Tuning a minibinder against a bacterial mobilisation domain

The starting design is a 70-residue minibinder that lays its second and third helices against a largely helical surface of its target, a bacterial mobilisation domain-containing protein from Cytophagales.

Target sequence: MSRPQKSGDEKRTVTVRVRFTPAEKKQLWETAAEAGRSPSDFIRAASLGCKPLRPKPTPEREALIRLQAELGKVGSNVNQIAHALNTCLLNGDPVSVPEEAISRAMSNVEILTHAIQLELRHGH

Starting binder sequence: MSEEIIEILEKEDPTAEELNFAVLYLFNALPIRGAEGDMIEEALEISKFLLIALKKMLKQKKKEKKEAKQ

This is the structural model for those sequences.
């Protein structure tokens, strides 16, 4: 038997105090009105039906998110090198990759490697 | 780690094509998405090999530039 129990007889006897800035209160009242609810009904419905905020990522994923910008820089540099090589091969030219592109890629990989080493020591 | 990449990096004088292949392979092997808990240690190993490949490219490029001037 799965018929939901009617709860209309329960009295609300507990008060929770919440402070808002005047701007937050205005927005809350406006939002409740747009939903066709009193502020109390809106707060109750929104908060009691709310799923918890998504939990924090795992430590390994947090580390990779922090490293993502450095990985993007390395990817850009590697693509520049690959593009230069492929252009030379397609044109039948001698293989020539600009020294500056190689130097930037190496510098950014050094930064990435150091950041990874720090994360490994921090996580232990 | 691919044995092919290791062989390229152990060569004294790899070709530019071999080095480019190694660089692309190592970058694409970096574990950025959806990997399991030892991803960071794997990323460290791959990044070190990527540095070796890039250093060989740079050394080779500097040698070519010097020879062209002479």
């Amino acid at each position: 038997m799965s018929r939901p129990q009617k709860s209309g007889d329960e009295k609300r006897t507990v008060t929770v105090r919440v402070r808002f800035t005047p701007a937050e209160k205005k927005q809350l009242w406006e939002t409740a009105a747009e939903a066709g609810r009193s502020p109390s009904d809106f707060i109750r419905a929104a908060s009691l039906g709310c799923k918890p905020l998504r939990p924090k990522p795992t430590p390994e994923r947090e580390a990779l998110i922090r490293l993502q910008a450095e990985l993007g820089k390395v990817g850009s540099n590697v693509n520049q090198i690959a593009h230069a090589l492929n252009t030379c091969l397609l044109n039948g030219d001698p293989v020539s990759v600009p020294e500056e592109a190689i130097s930037r890629a190496m510098s950014n990989v050094e930064i990435l490697t150091h950041a990874i080493q720090l994360e490994l020591r921090h996580g232990h | 780690m691919s044995e092919e990449i290791i062989e390229i990096l152990e060569k004294e004088d790899p070709t530019a094509e071999e080095l480019n292949f190694a660089v692309l392979y190592l970058f694409n092997a970096l574990p950025i998405r959806g990997a399991e808990g030892d991803m960071i240690e794997e990323a460290l190993e791959i990044s070190k090999f990527l540095l070796i490949a890039l250093k060989k490219m740079l050394k080779q490029k500097k040698k070519e530039k010097k020879e062209a001037k002479q």

The binder's second helix follows the target from Leu71 to Leu89, with binder Phe27 resting on target Val74, Gly75 and Val78. Its third helix runs from target Leu120 back to Glu99 and the neighbouring loop. All structures and outcomes here are computed, so experiments could tell a different story. Each trial alters the current lead, the best binder so far.

Would a variant changing proline 31 to lysine and leucine 50 to tyrosine outcompete the starting design? Prediction: no, it would plausibly lose. Binder Pro31 has no lasting contact, while Leu50 lies against target Val109. The variant cannot be placed reliably, so its contacts offer no explanation.

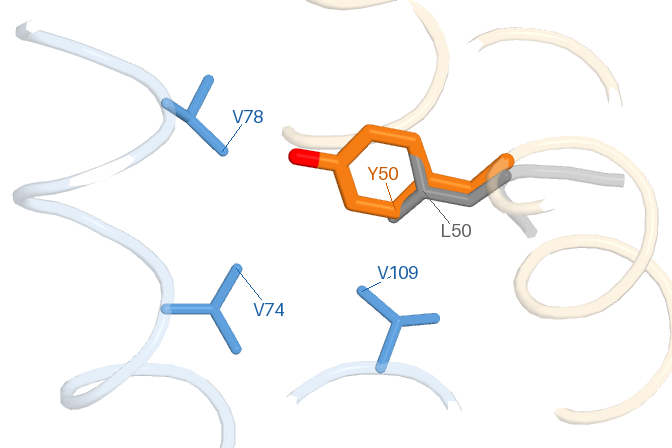
Leucine 50 to tyrosine, with the old side chain gray, the new one orange, and target Val74, Val78 and Val109 blue. Dashes in these pictures mark polar contacts in a single prediction; some don't hold up in repeat predictions, and the text doesn't count them.

True or false: changing leucine 24 to isoleucine and glycine 34 to isoleucine leaves binding about the same? Prediction: false, the variant binds far better and becomes the current lead. Position 24 stays on target Ala82, while Ile34 reaches target Leu67 and Leu71, where glycine had no stable contact. Binder Phe27, Leu30 and Pro31 also settle onto Leu71 as binder Ile32 leaves it. This larger hydrophobic cluster probably helps, though neither change is tested alone.

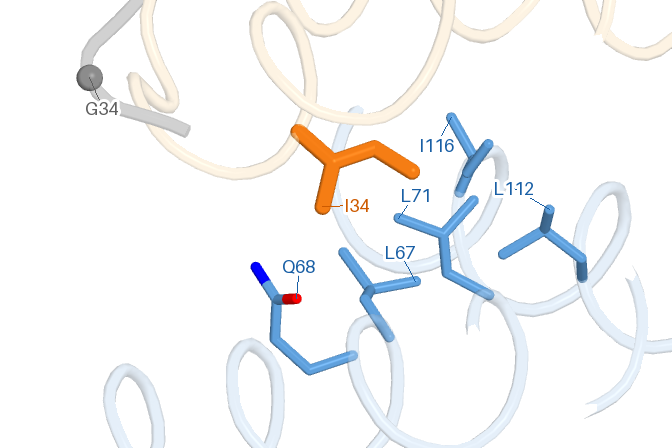
Glycine 34 to isoleucine near target Leu67 and Leu71, with the old binder laid onto the new pose.

How does changing alanine 43 to valine and leucine 44 to isoleucine affect the binder? Prediction: it probably falls far short of the current lead. Binder Ala43 grazes target Ile116, and Leu44 nestles among target Ile116, Gln117 and Leu120. No trustworthy pose emerges for the variant. Both replacements branch close to the backbone, which may suit this helix poorly.

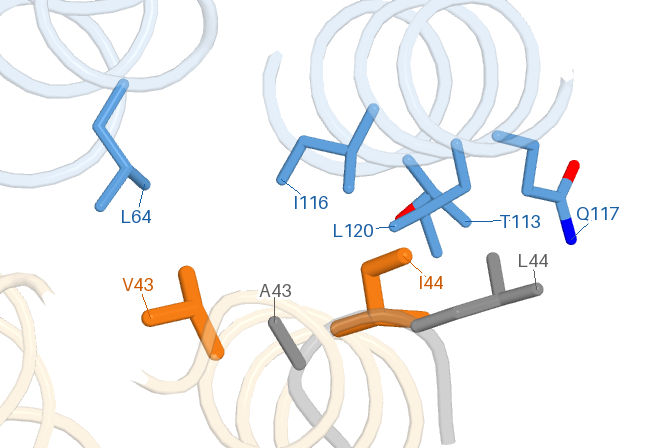
Leucine 44 to isoleucine and alanine 43 to valine, beside target Ile116, Gln117 and Leu120.

After changing glutamate 17 to leucine and phenylalanine 27 to methionine, does the binder hold on more or less tightly? Prediction: less tightly, it seems. Position 17 moves from target Leu89 to Val95. Binder Met27 keeps target Val74 and Val78 but gives up Leu71 and Gly75, suggesting that a flexible chain covers this patch less well than a flat ring.

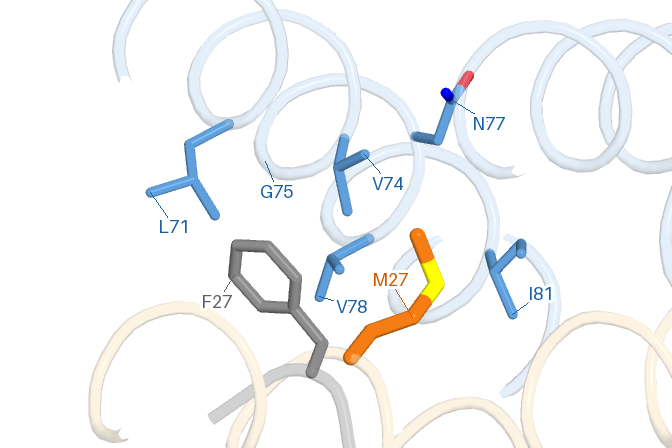
Phenylalanine 27 to methionine, with target Leu71, Val74, Gly75 and Val78.

Would you keep or drop a variant changing alanine 35 to glycine and lysine 65 to tyrosine? Prediction: drop it, as binding suffers greatly. Position 35 loses its faint touch on target Gln68, and position 65 trades a salt bridge with target Glu99 for a glancing contact. Binder Lys61 gains target Ile102, but the lost charge, or glycine's tendency to loosen helices, may outweigh that.

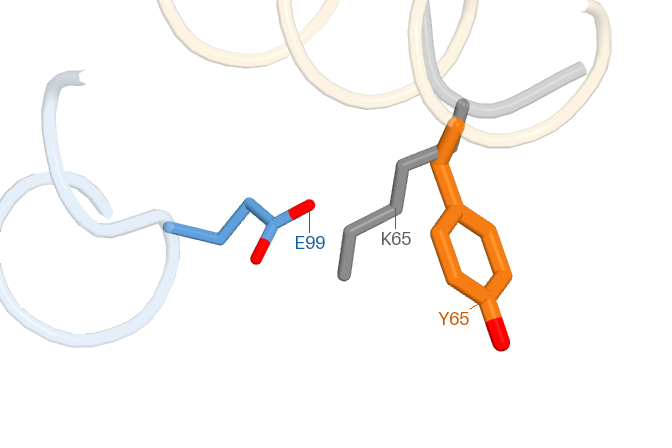
Lysine 65 to tyrosine, beside target Glu99.

Good or bad for binding: alanine 43 to valine with leucine 58 to asparagine? Prediction: very bad. Binder Val43 only brushes target Ile116, as alanine does. Position 58 retains target Ile102 and Met106 but loses Glu99, and binder Lys61 again picks up Ile102. These modest shifts hardly explain the drop, though both new residues are poorer helix formers.

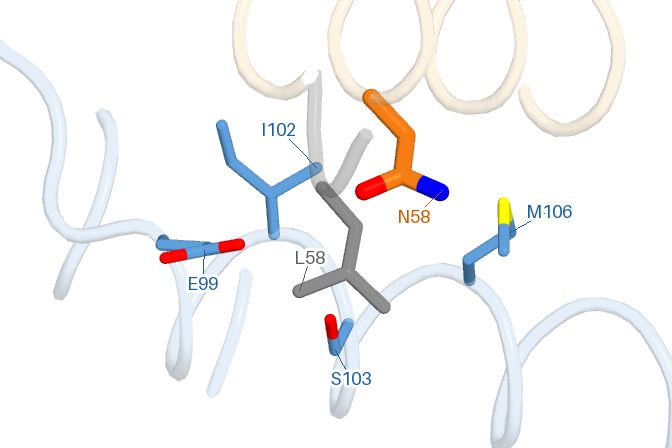
Leucine 58 to asparagine, among target Glu99, Ile102, Ser103 and Met106.

Would a variant changing isoleucine 40 to tyrosine and leucine 50 to tryptophan outcompete the current lead? Prediction: no, it would plausibly lose by a wide margin. Binder Tyr40 adds target Leu67 and Glu119 to Leu120, and Trp50 adds target Val74 and Val78 to Val109. However, binder Val23, Phe27 and Ile34 lose target Val78, Val74 and Leu71, respectively. The big rings may be crowding out the binder's own second helix.

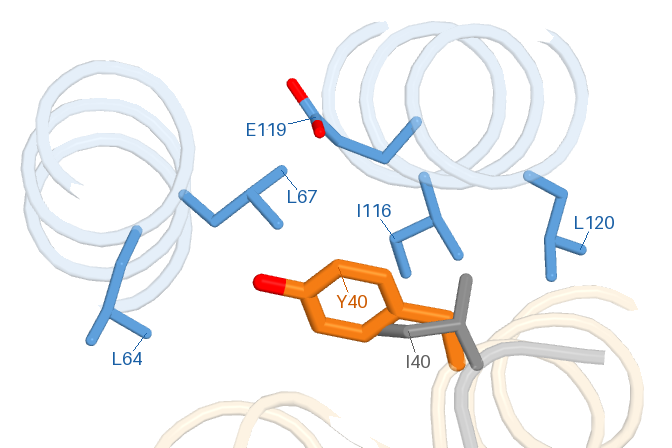
Isoleucine 40 to tyrosine, near target Leu67, Glu119 and Leu120.

True or false: changing lysine 62 to histidine and lysine 65 to tyrosine leaves binding about the same? Prediction: false, the variant binds far worse. Binder His62 hydrogen bonds to target Glu99, which Lys62 only skims, but Tyr65 forfeits the salt bridge there. Binder Ile24 also slips off target Ala82. Removing positive charge near the glutamate may cost more than the new bond repays.

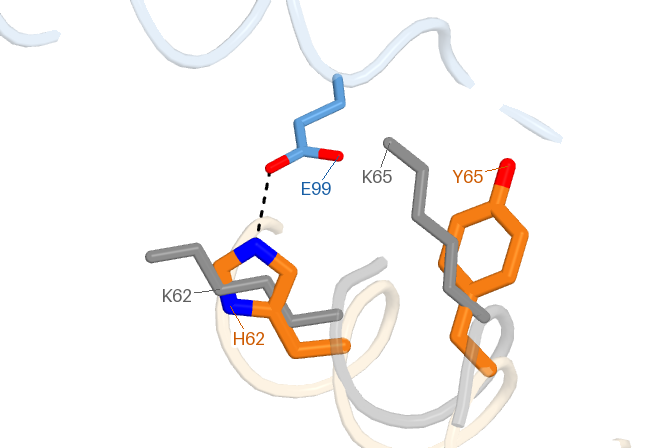
Lysine 62 to histidine and lysine 65 to tyrosine, beside target Glu99.

How does the binder fare on changing leucine 44 to isoleucine and leucine 58 to isoleucine? Prediction: it probably does far worse than the current lead. Binder Leu44 meets target Ile116, Gln117 and Leu120, and Leu58 meets target Glu99, Ile102 and Met106. The variant's placement is too uncertain to read new contacts. Since these amino acids are isomers, shape is a likelier cause than size.

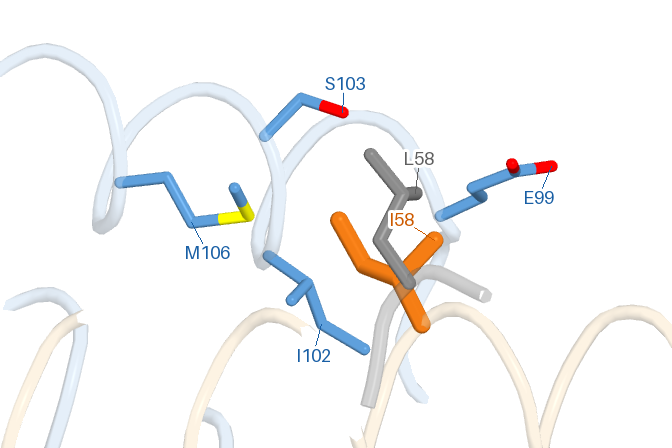
Leucine 58 to isoleucine, with target Glu99, Ile102 and Met106.

After changing leucine 30 to valine and alanine 43 to leucine, is binding tighter or weaker? Prediction: much weaker, it seems. Position 43 now presses on target Ile116, but the shorter Val30 scarcely reaches target Leu71. Binder Phe27 loses Leu71 too, and Ile34 loses target Leu67, so the cost may lie in disturbing that cluster.

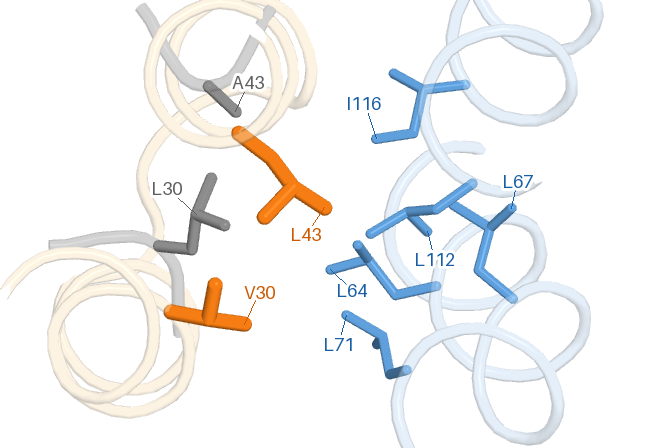
Alanine 43 to leucine and leucine 30 to valine, near target Leu67, Leu71 and Ile116.

Would you keep or drop a variant changing isoleucine 24 to methionine and leucine 58 to lysine? Prediction: keep it, as binding improves, making this the current lead. Position 24 shifts from target Ala82 to Val78. Binder Lys58 leaves target Glu99 and Ile102, stays on Met106 and hydrogen bonds to Ser103. Lysine's greasy stem and polar tip plausibly suit that mixed surface, although methionine may contribute too.

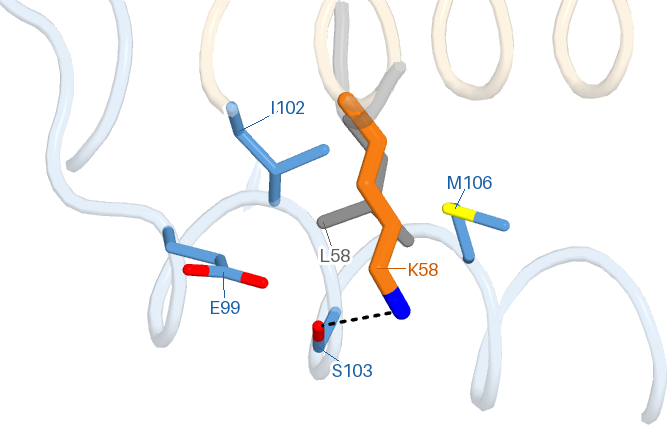
Leucine 58 to lysine, among target Glu99, Ile102, Ser103 and Met106.

Good or bad for binding: phenylalanine 27 to valine with isoleucine 34 to tyrosine? Prediction: very bad. Of the ring's target partners, Val27 keeps only Val78, while Tyr34 leaves target Leu67 and Leu71 and finds nothing lasting. Binder Met24 and Pro31 lose their packing as well, suggesting that the second helix no longer sits snugly.

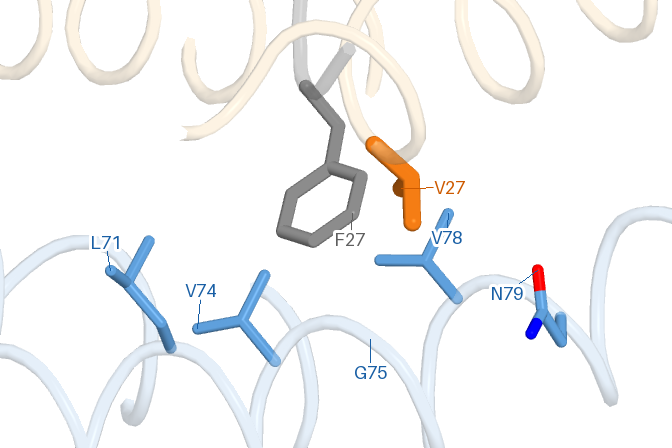
Phenylalanine 27 to valine, with target Leu71, Val74, Gly75 and Val78.

Would a variant changing phenylalanine 27 to glutamine and glutamate 64 to phenylalanine outcompete the current lead? Prediction: no, it would plausibly lose. Binder Gln27 holds target Gly75 and Val78 but releases Leu71 and Val74. Binder Phe64 lies on target Val95 and Val97, where glutamate merely grazes Val95. Nearby, binder Lys61 loses its hydrogen bond to the Val97 backbone, and Lys65 its salt bridge. The added loop packing apparently cannot cover these losses.

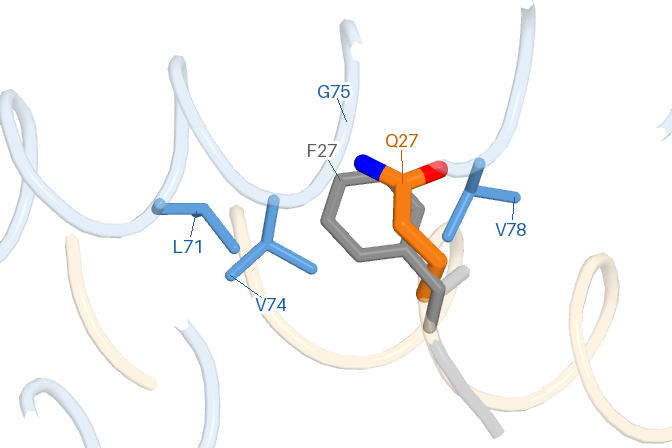
Phenylalanine 27 to glutamine, beside target Leu71, Val74, Gly75 and Val78.

True or false: changing methionine 24 to glutamine and proline 31 to isoleucine leaves binding about the same? Prediction: false, the variant binds far worse. Position 24 leaves target Val78 for a light touch on Val95, and position 31 leaves target Leu71 to skim Ala101 and Ala105. Binder Phe27 also loses Val78. Such different partners suggest that the whole binder has shifted.

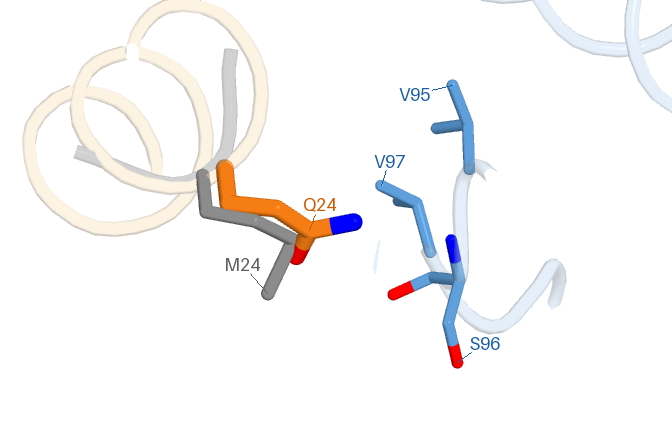
Methionine 24 to glutamine near target Val95, Ser96 and Val97, with the old binder laid onto the new pose.

How does changing serine 47 to glutamine and glutamate 64 to tryptophan affect the binder? Prediction: it probably trails the current lead by a long way. Binder Ser47 hydrogen bonds to target Thr113, and Glu64 just reaches target Val95. Glutamine may be too long for serine's place, but without a dependable pose that remains a guess.

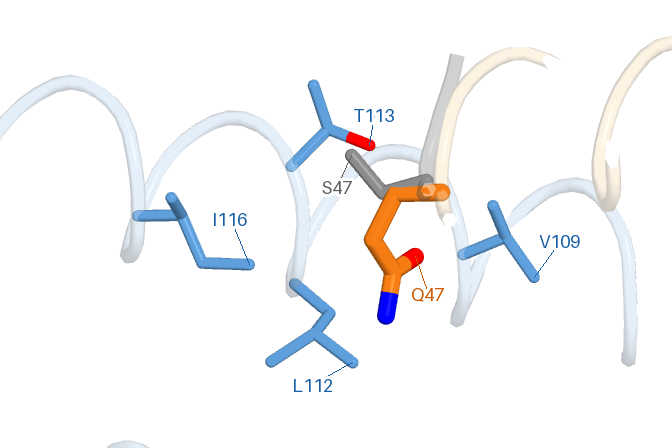
Serine 47 to glutamine, near target Val109, Leu112, Thr113 and Ile116.

After changing isoleucine 40 to leucine and lysine 61 to valine, does the binder hold on more or less tightly? Prediction: more tightly, it seems, and this becomes the current lead. Binder Leu40 adds target Leu67 and Glu119 to Leu120. Position 61 exchanges hydrogen bonds with target Ser96 and the Val97 backbone for packing against Val95, Val97 and Ile102. Binder Lys58, Lys62 and Ala68 gain target Ile102, Glu99 and Pro94, respectively. Better packing plausibly outweighs the losses, which include binder Lys65's salt bridge.

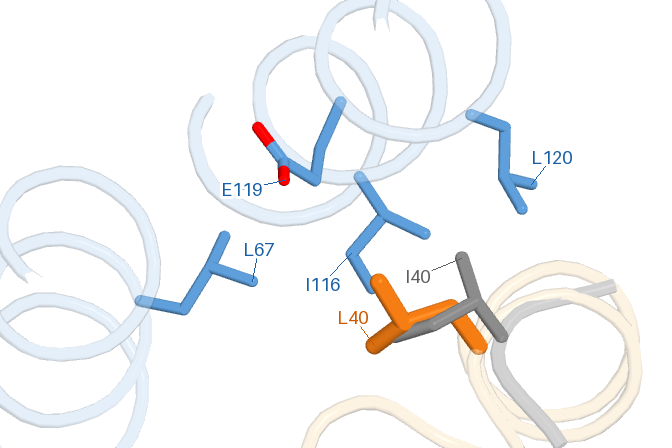
Isoleucine 40 to leucine, with target Leu67, Ile116, Glu119 and Leu120.

That variant is the best overall, carrying Met24, Ile34, Leu40, Lys58 and Val61. It is predicted to bind far better than the start, with a confidently modelled interface.

Final binder sequence: MSEEIIEILEKEDPTAEELNFAVMYLFNALPIRIAEGDMLEEALEISKFLLIALKKMKKQVKKEKKEAKQ

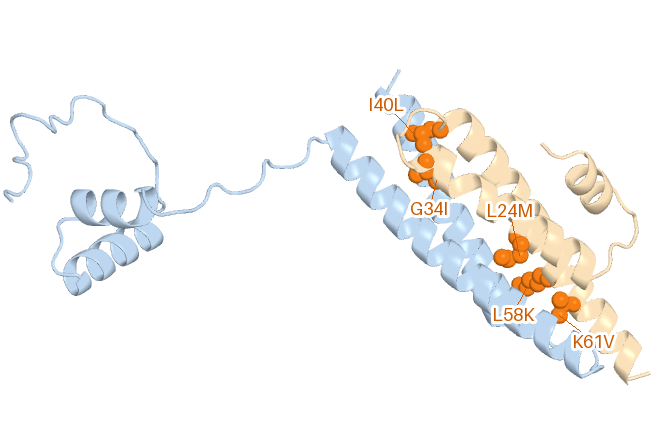
The final complex, with the target pale blue, the binder pale orange and side chains that differ from the start as orange spheres.

Against this target, the predictions favor closely fitted hydrophobic packing along both binder helices. On the second, they favor phenylalanine at 27 over target Leu71, Val74 and Gly75, with binder Leu30, Pro31 and Ile34 gathered around Leu71, and binder Met24 across target Val78 and Ala82.

On the third, they favor leucines at 40 and 44 near target Leu120, and retain leucines at 50, 51 and 54 along target Ala105 to Glu110. Binder Ser47 and Lys58 supply hydrogen bonds to target Thr113 and Ser103, while a compact valine at 61 fits the target's loop. Because changes come in pairs, these individual preferences are inferences.

The predictions argue against replacing binder Phe27 with a slimmer or polar residue, enlarging 43 or 47, putting isoleucine at 44, or placing bulky rings at 34, 50 or 65. Above all, they favor side chains that add packing while leaving the cluster around target Leu71 intact.